Researcher: The target is a Dabb family protein from Nocardioides: MSNDRVLRHVILFRLHEGADADRALELLRSFRPPGTLKWVIERSVDERKGVVIVEDSTFVDEAALDAFRVSPDHAEAVAFMRDNADWTVGDWWE

The starting binder is an antibody Fv: VH: QVQLVQSGAEVKKPGASVKVSCKASGYTSPNAQVHWVRQAPGQGLEWMGRIYPDDGLTKYAPRLQDRVTMTRDTSTSTVYMELSSLRSEDTAVYYCARQEYSPSGSKFVWGQGTTVTVSS VL: DVVMTQSPLSLPVTLGQPASISCKSSQSFLYAGASAYINWFQQRPGQSPRRLIYKASTRASGVPDRFSGSGSGTDFTLKISRVEAEDVGVYYCMQYFVTPSTFGQGTRLEIK

Structure prediction before any mutation:
């Protein structure tokens, strides 16, 4: 069974008060996952509820996203964001 | 189909630098990554690093990190690898390789290679 | 760095017979989705490498179906079901999950 749909993976990170937004951007931007068609990391213009960093990505398939989640090359970014942000994930097929 | 054409052979003395170019022609994806891989005479392949041509983001092999710089020129679809403080053990064929992803799979294309000879 | 160890390093094969090349990693590549980040490349004499296999078992476009890849964890294999004269060259595995990416030492395939 052929899978010709792509997987959108969008995260909104809300940084904790006092968190280093420039460092968060640097870490998230430092590694583009293999198997991505889109990899966009930006600070939200709207900050009425705090500093928000947007991760807007598209993966060729679910296996590529799964591999990204466990990648050692992503681990420092994960550790930093775990300590410095809350987040919400939206994943859907296109 | 993407093709990669590299700059010509170089002869260098120890302590010099070399800059190798890799130009992509044909249809290219903005999500490509370009790897640099070298092969010393009679030896295997060694990964040197990679660059994303669209934004210039790089990662280098730790062993070469203090001597290698990768850059790009988006207007000419060209990436560059510069290796400084050359030693005789840097004598090798230097390859660029371009990886692109699409919903239907992955493309991986190699350049023709550039021979760099480092001798006194 | 992840060390990729190939065996054998020299592989003489009779035309029309199968060939098998092993690649073992110093670290396990277990992860959700059961994908492995292993490439196999072929380098014919005097030529640039070309990719045969990616994701351990997916054949690249234009690669004959006599080439197949398999494996997981630490053990990966490239198989050629019937060796042809054009298959002479050096074969490399490569991991691309952990930076730096690393290659095996190569396996030289020759016709006996």
């Amino acid at each position: 069974m052929s899978n010709d749909r792509v997987l959108r993976h969008v995260i909104l990170f809300r940084l904790h008060e006092g968190a280093d937004a420039d460092r968060a951007l640097e870490l998230l931007r430092s590694f583009r996952p293999p198997g991505t068609l889109k990899w966009v990391i930006e600070r939200s213009v709207d900050e009425r509820k705090g500093v928000v960093i947007v991760e807007d990505s598209t993966f060729v398939d679910e296996a590529a996203l799964d591999a990204f989640r466990v990648s050692p090359d992503h681990a420092e970014a994960v550790a930093f964001m775990r300590d410095n942000a809350d987040w919400t994930v939206g994943d859907w097929w296109e | 189909q993407v093709q990669l054409v590299q700059s010509g052979a170089e002869v260098k003395k120890p302590g010099a630098s070399v800059k190798v170019s890799c130009k992509a022609s044909g249809y290219t994806s903005p999500n490509a990554q370009v790897h640099w891989v070298r092969q010393a005479p009679g030896q295997g392949l060694e990964w040197m690093g990679r660059i994303y041509p669209d934004d210039g983001l790089t990662k280098y092999a730790p062993r070469l990190q203090d001597r290698v710089t990768m850059t790009r020129d988006t207007s000419t679809s060209t990436v560059y690898m510069e290796l400084s403080s050359l030693r005789s053990e840097d004598t090798a064929v230097y390859y660029c390789a371009r990886q692109e992803y699409s919903p239907s799979g992955s493309k991986f294309v190699w350049g023709q290679g550039t021979t760099v000879t480092v001798s006194s | 760095d992840v060390v990729m160890t190939q065996s054998p390093l020299s592989l003489p094969v009779t035309l029309g017979q199968p060939a098998s090349i092993s690649c073992k990693s110093s670290q396990s590549f277990l992860y959700a989705g059961a994908s492995a980040y292993i490439n196999w490349f072929q380098q014919r004499p005097g030529q640039s490498p070309r990719r045969l296999i990616y994701k351990a078992s997916t054949r690249a476009s234009g690669v004959p179906d006599r080439f197949s890849g398999s494996g997981s964890g630490t053990d990966f294999t490239l198989k050629i079901s019937r060796v042809e004269a054009e298959d002479v060259g050096v074969y490399y595995c490569m991991q691309y999950f952990v930076t730096p990416s690393t290659f095996g030492q190569g396996t030289r395939l020759e016709i006996k």

Where do they meet?

Modeller: Mostly along the target's loop from Phe31 to Thr36, the strand after it, and a largely helical stretch from Asp61 to Asp73. CDR-H2 of VH faces target Arg32, CDR-H3 lies against target Pro34 and Gly35, and VL covers the helical stretch. Numbering is sequential along each chain. Structures and outcomes are computed, not measured, with each effect drawn from a comparison of predicted interfaces.

Researcher: What does VH Y52W do?

Modeller: VH Tyr52, in CDR-H2, rests against target Arg32 and hydrogen-bonds to its backbone. The variant outperforms the start in silico and becomes the running best. Tryptophan keeps both interactions and also reaches target Pro34, so its larger ring probably covers the loop more fully. Elsewhere, VH Lys59 gains contact with target Phe31, while VH Asn31 loses its hydrogen bond to the backbone of target Leu37.

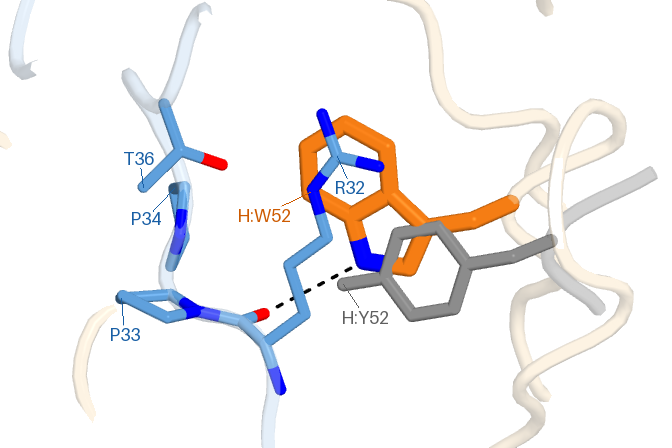
VH Y52W is shown with the old side chain in gray, the new one in orange, and target Arg32, Pro33, Pro34 and Thr36 in blue. In every panel, a dashed line is a polar contact in that particular model; a bond that most other predictions lack is treated as absent in the text.

Researcher: And VL V98A?

Modeller: VL Val98, in CDR-L3, sits against target Pro72. The result is level with the running best, so valine stays. Alanine only grazes target Pro72 and Asp73, which suggests that the valine contact contributes little.

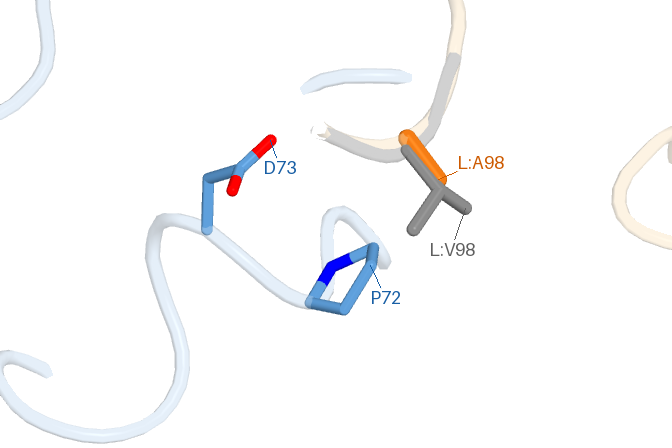
VL V98A is shown beside target Pro72 and Asp73.

Researcher: What about its neighbour, with VL F97L?

Modeller: In the running best, VL Phe97 spreads across target Ala67, Val70, Ser71 and Pro72. Leucine underperforms in silico and is not kept. It retains only the contact with target Ala67. Both side chains are hydrophobic, so the likely difference is shape: a broad, flat ring spans a patch that leucine cannot.

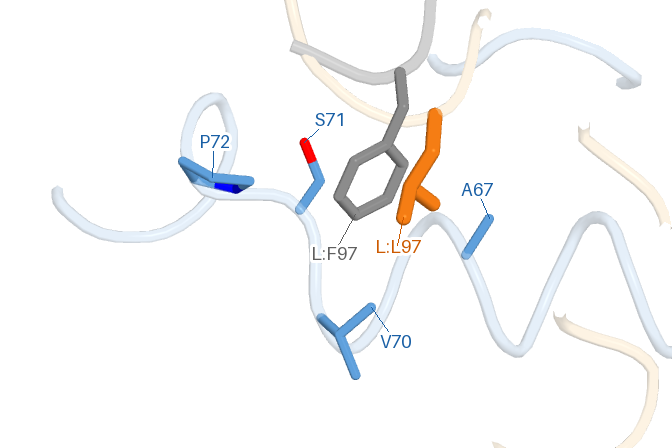
VL F97L appears with target Ala67, Val70, Ser71 and Pro72.

Researcher: How does VH L57I fare?

Modeller: VH Leu57, in CDR-H2, touches target Ser30 in the starting design but leans on target Arg32 in the running best. This step outperforms in silico, making VH Y52W/L57I the running best. Isoleucine leans on the same arginine, so the contacts do not explain the gain. Branching closer to the backbone might steady the loop, but that is conjecture.

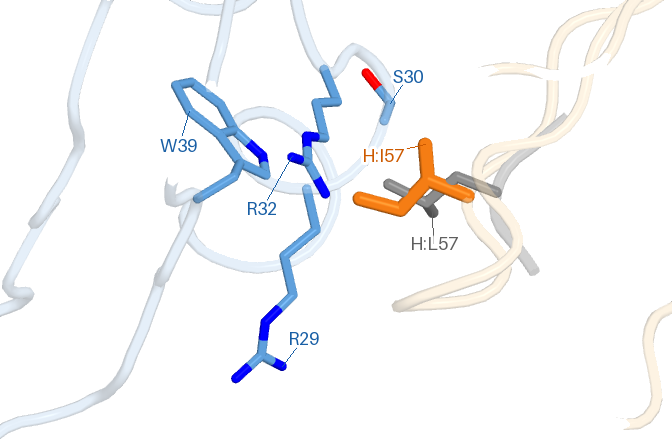
VH L57I is drawn near target Arg29, Ser30, Arg32 and Trp39.

Researcher: What happens with VH D55G?

Modeller: VH Asp55, in the same loop, forms a salt bridge with target Arg32. With glycine, the design underperforms the running best in silico, and aspartate is retained. Glycine makes no lasting contact with the target. VH Ile57 also comes away from target Arg32, and VH Pro103 from target Asp4. Losing the charge pair is the likely cost, perhaps along with a more flexible loop.

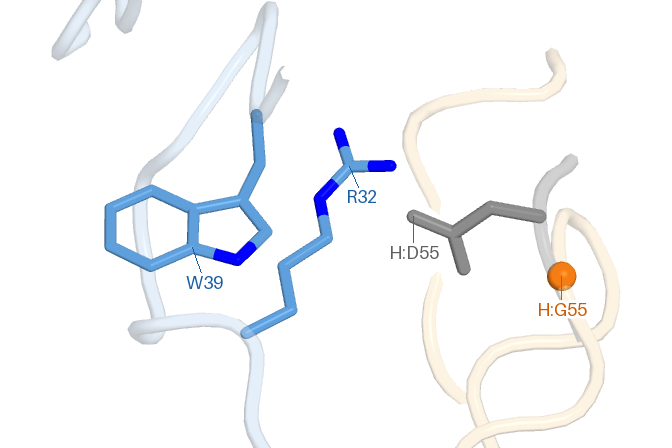
VH D55G is shown with target Arg32 and Trp39.

Researcher: And VH S104N, in CDR-H3?

Modeller: VH Ser104 just brushes target Asn3, near the N-terminus. The substitution makes no appreciable difference and is set aside. Asparagine skims target Asn3 and Asp4, as one might expect of a polar residue at the rim of the interface.

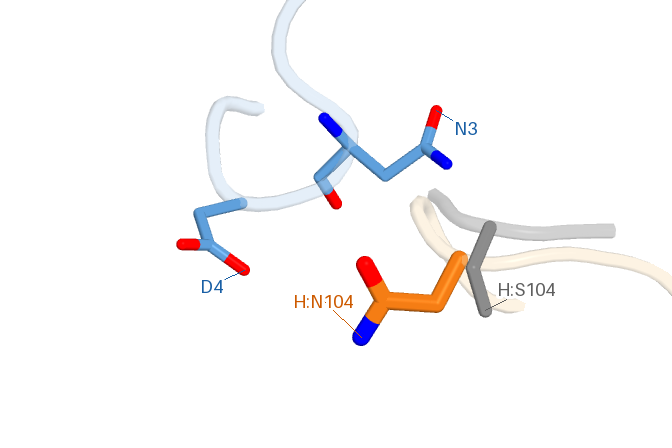
VH S104N appears beside target Asn3 and Asp4.

Researcher: What does VL Y37F change?

Modeller: VL Tyr37, in CDR-L1, lies against target Pro34 and Ala67. The variant roughly matches the running best, which keeps its tyrosine. Phenylalanine preserves both contacts, so the ring seems to do the work, with little help from the hydroxyl.

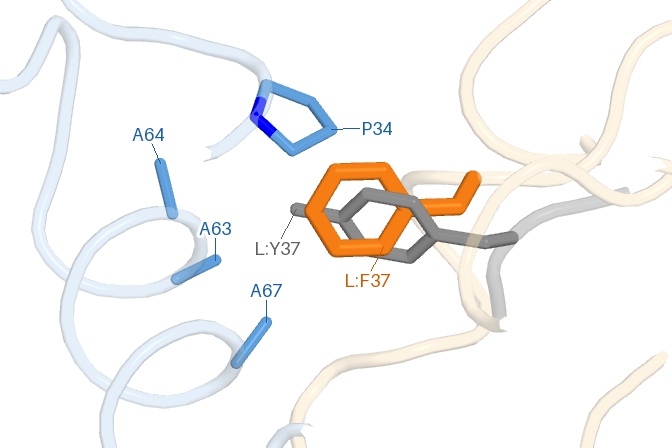
VL Y37F is drawn with target Pro34, Ala63, Ala64 and Ala67.

Researcher: What about VH D55W?

Modeller: This replaces the aspartate that pairs with target Arg32. It underperforms in silico by a wide margin and is dropped. The prediction cannot place the binder reliably, so there are no new contacts to describe. Tryptophan removes the negative charge, and its bulk may also be hard to accommodate.

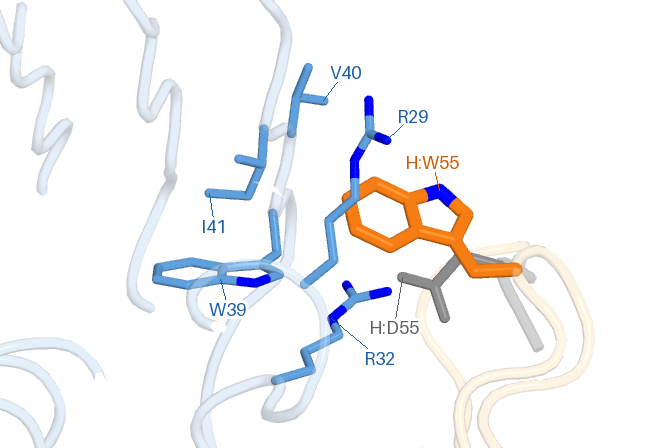
VH D55W is shown with target Arg29, Arg32, Trp39, Val40 and Ile41.

Researcher: How does VL V98N compare?

Modeller: VL Val98 still touches target Pro72. The outcome is essentially unchanged, and the running best stands. Like alanine, asparagine makes only glancing contact with target Pro72 and Asp73. The position appears to tolerate either a smaller or a polar side chain.

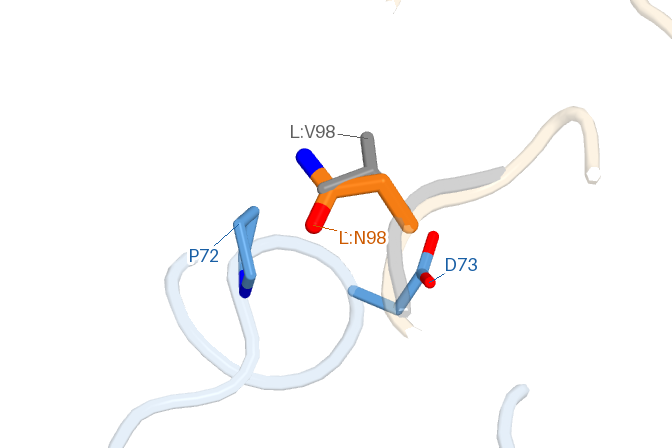
VL V98N appears next to target Pro72 and Asp73.

Researcher: And VH D55N?

Modeller: Here the carboxylate that forms a salt bridge with target Arg32 becomes an amide. The design heavily underperforms the running best in silico, so aspartate remains. Asparagine scarcely reaches target Arg32 and Trp39, although VH Ile57 picks up target Phe31. Since asparagine is nearly the size of aspartate, charge is probably what matters. Glycine, tryptophan and asparagine all lack it, though the contacts do not explain why glycine costs least.

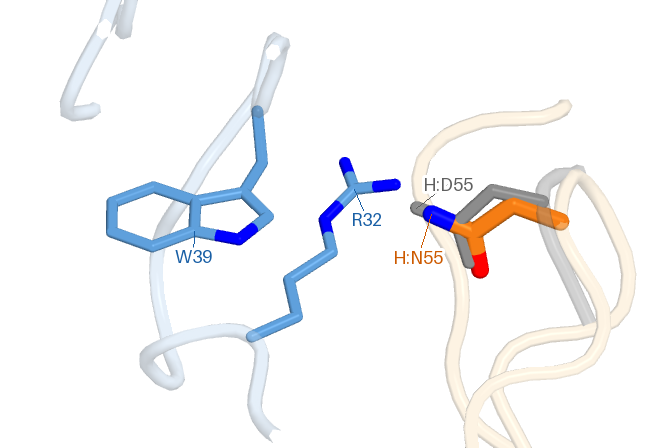
VH D55N is drawn beside target Arg32 and Trp39.

Researcher: What comes of VH S104Y?

Modeller: VH Ser104 has only its faint contact with target Asn3. Tyrosine comes out about even with the running best and is not carried forward. It settles against target Asp4, while VH Pro103 loses its contact with that residue. One contact may simply be replacing another.

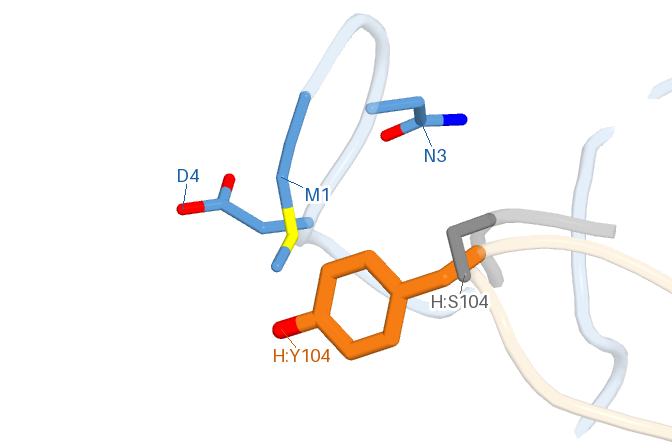
VH S104Y is shown near target Met1, Asn3 and Asp4.

Researcher: What does VL F97L do now that VH Ile57 is in place?

Modeller: VL Phe97 still covers target Ala67, Val70, Ser71 and Pro72. Once more the substitution underperforms in silico, and phenylalanine stays. Leucine again holds only target Ala67, supporting the idea that the ring's reach matters in both backgrounds.

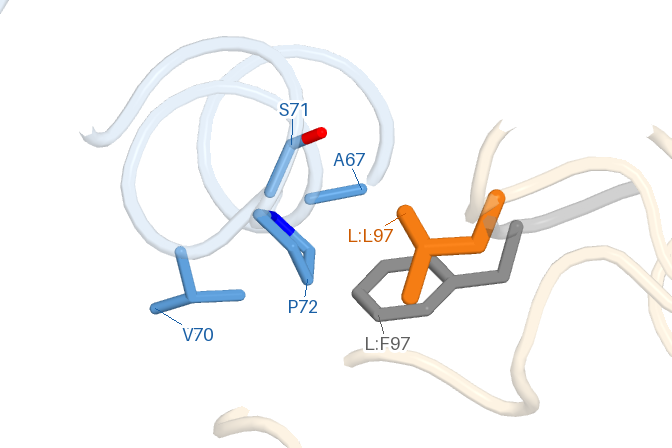
VL F97L is drawn against target Ala67, Val70, Ser71 and Pro72.

Researcher: How about VH I57D?

Modeller: VH Ile57 rests on target Arg32. In silico, aspartate underperforms by a large margin and is discarded. No dependable arrangement of the complex emerges, so any reason is tentative. The substitution removes a nonpolar surface and adds a negative charge near VH Asp54 and Asp55, which already pair with that arginine. Crowding like charges may disturb the loop.

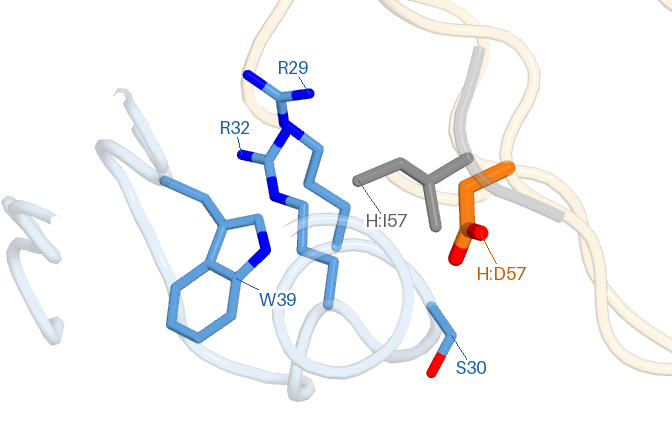
VH I57D appears with target Arg29, Ser30, Arg32 and Trp39.

Researcher: What does VH Q33W do?

Modeller: VH Gln33, in CDR-H1, has no consistent contact with the target. Tryptophan greatly underperforms the running best in silico and is not adopted. The modelled placement is too uncertain to read contacts from. Possibly there is too little room for so large a ring beside the target's loop.

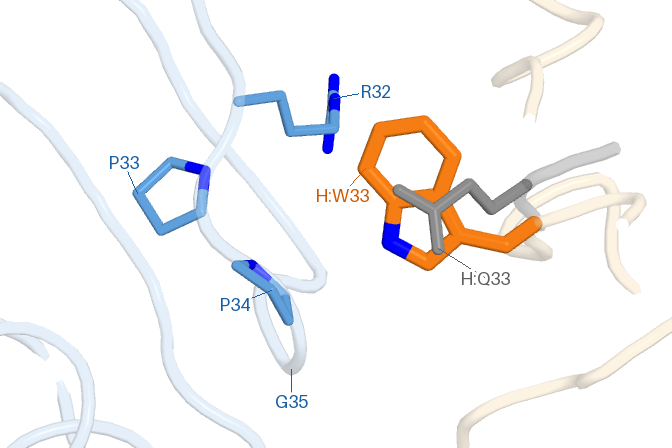
VH Q33W is shown with target Arg32, Pro33, Pro34 and Gly35.

Researcher: And VH Y101N?

Modeller: VH Tyr101, in CDR-H3, lies over target Pro34 and Gly35. This step is on a par with the running best, which stays as it is. Asparagine only brushes target Gly35, Leu37 and Val60. Giving up the ring has no evident cost, so this aromatic contact seems less important than that of VL Phe97.

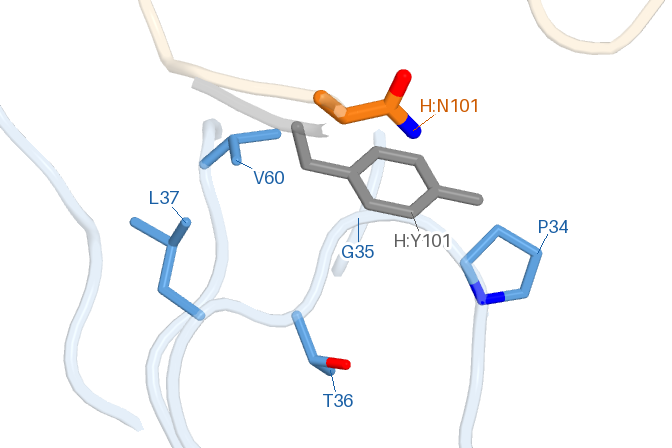
VH Y101N is drawn near target Pro34, Gly35, Thr36, Leu37 and Val60.

Researcher: What happens with VH Q33E?

Modeller: VH Gln33 still has no stable partner on the target. Glutamate outperforms in silico and joins the running best. It makes only slight contact with target Pro34, which does not account for the gain. Unlike tryptophan, it keeps glutamine's size, and its charge may complement nearby target Arg32, although no salt bridge between them is predicted.

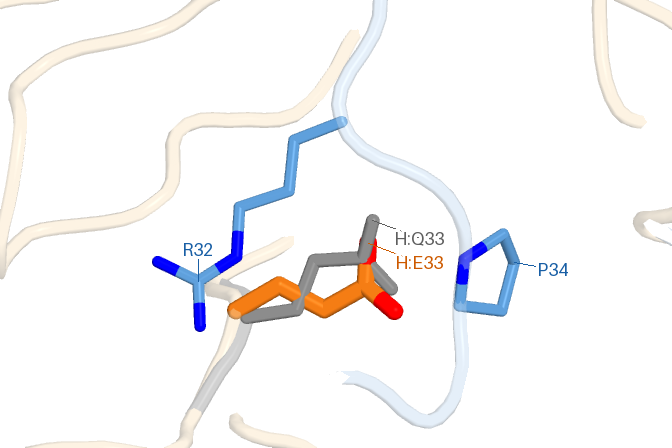
VH Q33E appears beside target Arg32 and Pro34.

Researcher: Which design is best overall?

Modeller: The one carrying VH Q33E/Y52W/L57I, with VL unchanged. It far outperforms the start in silico, and its interface is predicted with confidence. Its sequence is: VH: QVQLVQSGAEVKKPGASVKVSCKASGYTSPNAEVHWVRQAPGQGLEWMGRIWPDDGITKYAPRLQDRVTMTRDTSTSTVYMELSSLRSEDTAVYYCARQEYSPSGSKFVWGQGTTVTVSS VL: DVVMTQSPLSLPVTLGQPASISCKSSQSFLYAGASAYINWFQQRPGQSPRRLIYKASTRASGVPDRFSGSGSGTDFTLKISRVEAEDVGVYYCMQYFVTPSTFGQGTRLEIK

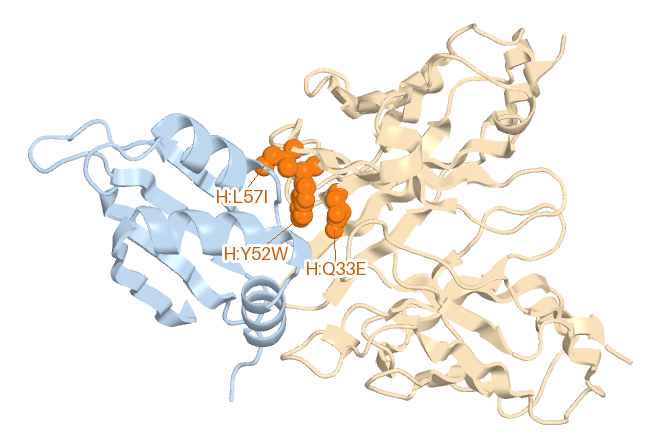
The whole complex shows the target in pale blue, the binder in pale orange, and the side chains of VH Q33E/Y52W/L57I as orange spheres.

Researcher: So what does this target want from a binder?

Modeller: The predictions favor surrounding target Arg32 with both negative charge and nonpolar surface. VH Asp54 and Asp55 supply the salt bridges, VH Trp52 adds a large ring and a hydrogen bond to the arginine's backbone, and VH Ile57 provides a branched hydrophobic contact. Glutamate is preferred nearby at VH 33. On the target's patch of Ala67, Val70, Ser71 and Pro72, they favor the aromatic ring of VL Phe97.

The modelled interface also has VL Lys55 paired with target Asp61 and VL Thr99 hydrogen-bonded to target Asp73, but no step tests these or VH Asp54. There appears to be more freedom at VL 98, VH 101 and VH 104, and either tyrosine or phenylalanine serves at VL 37.

The predictions argue against removing the charge at VH 55, even with a residue of similar shape. They also disfavor aspartate at VH 57, the bulk of tryptophan at VH 33, and trading the ring at VL 97 for leucine.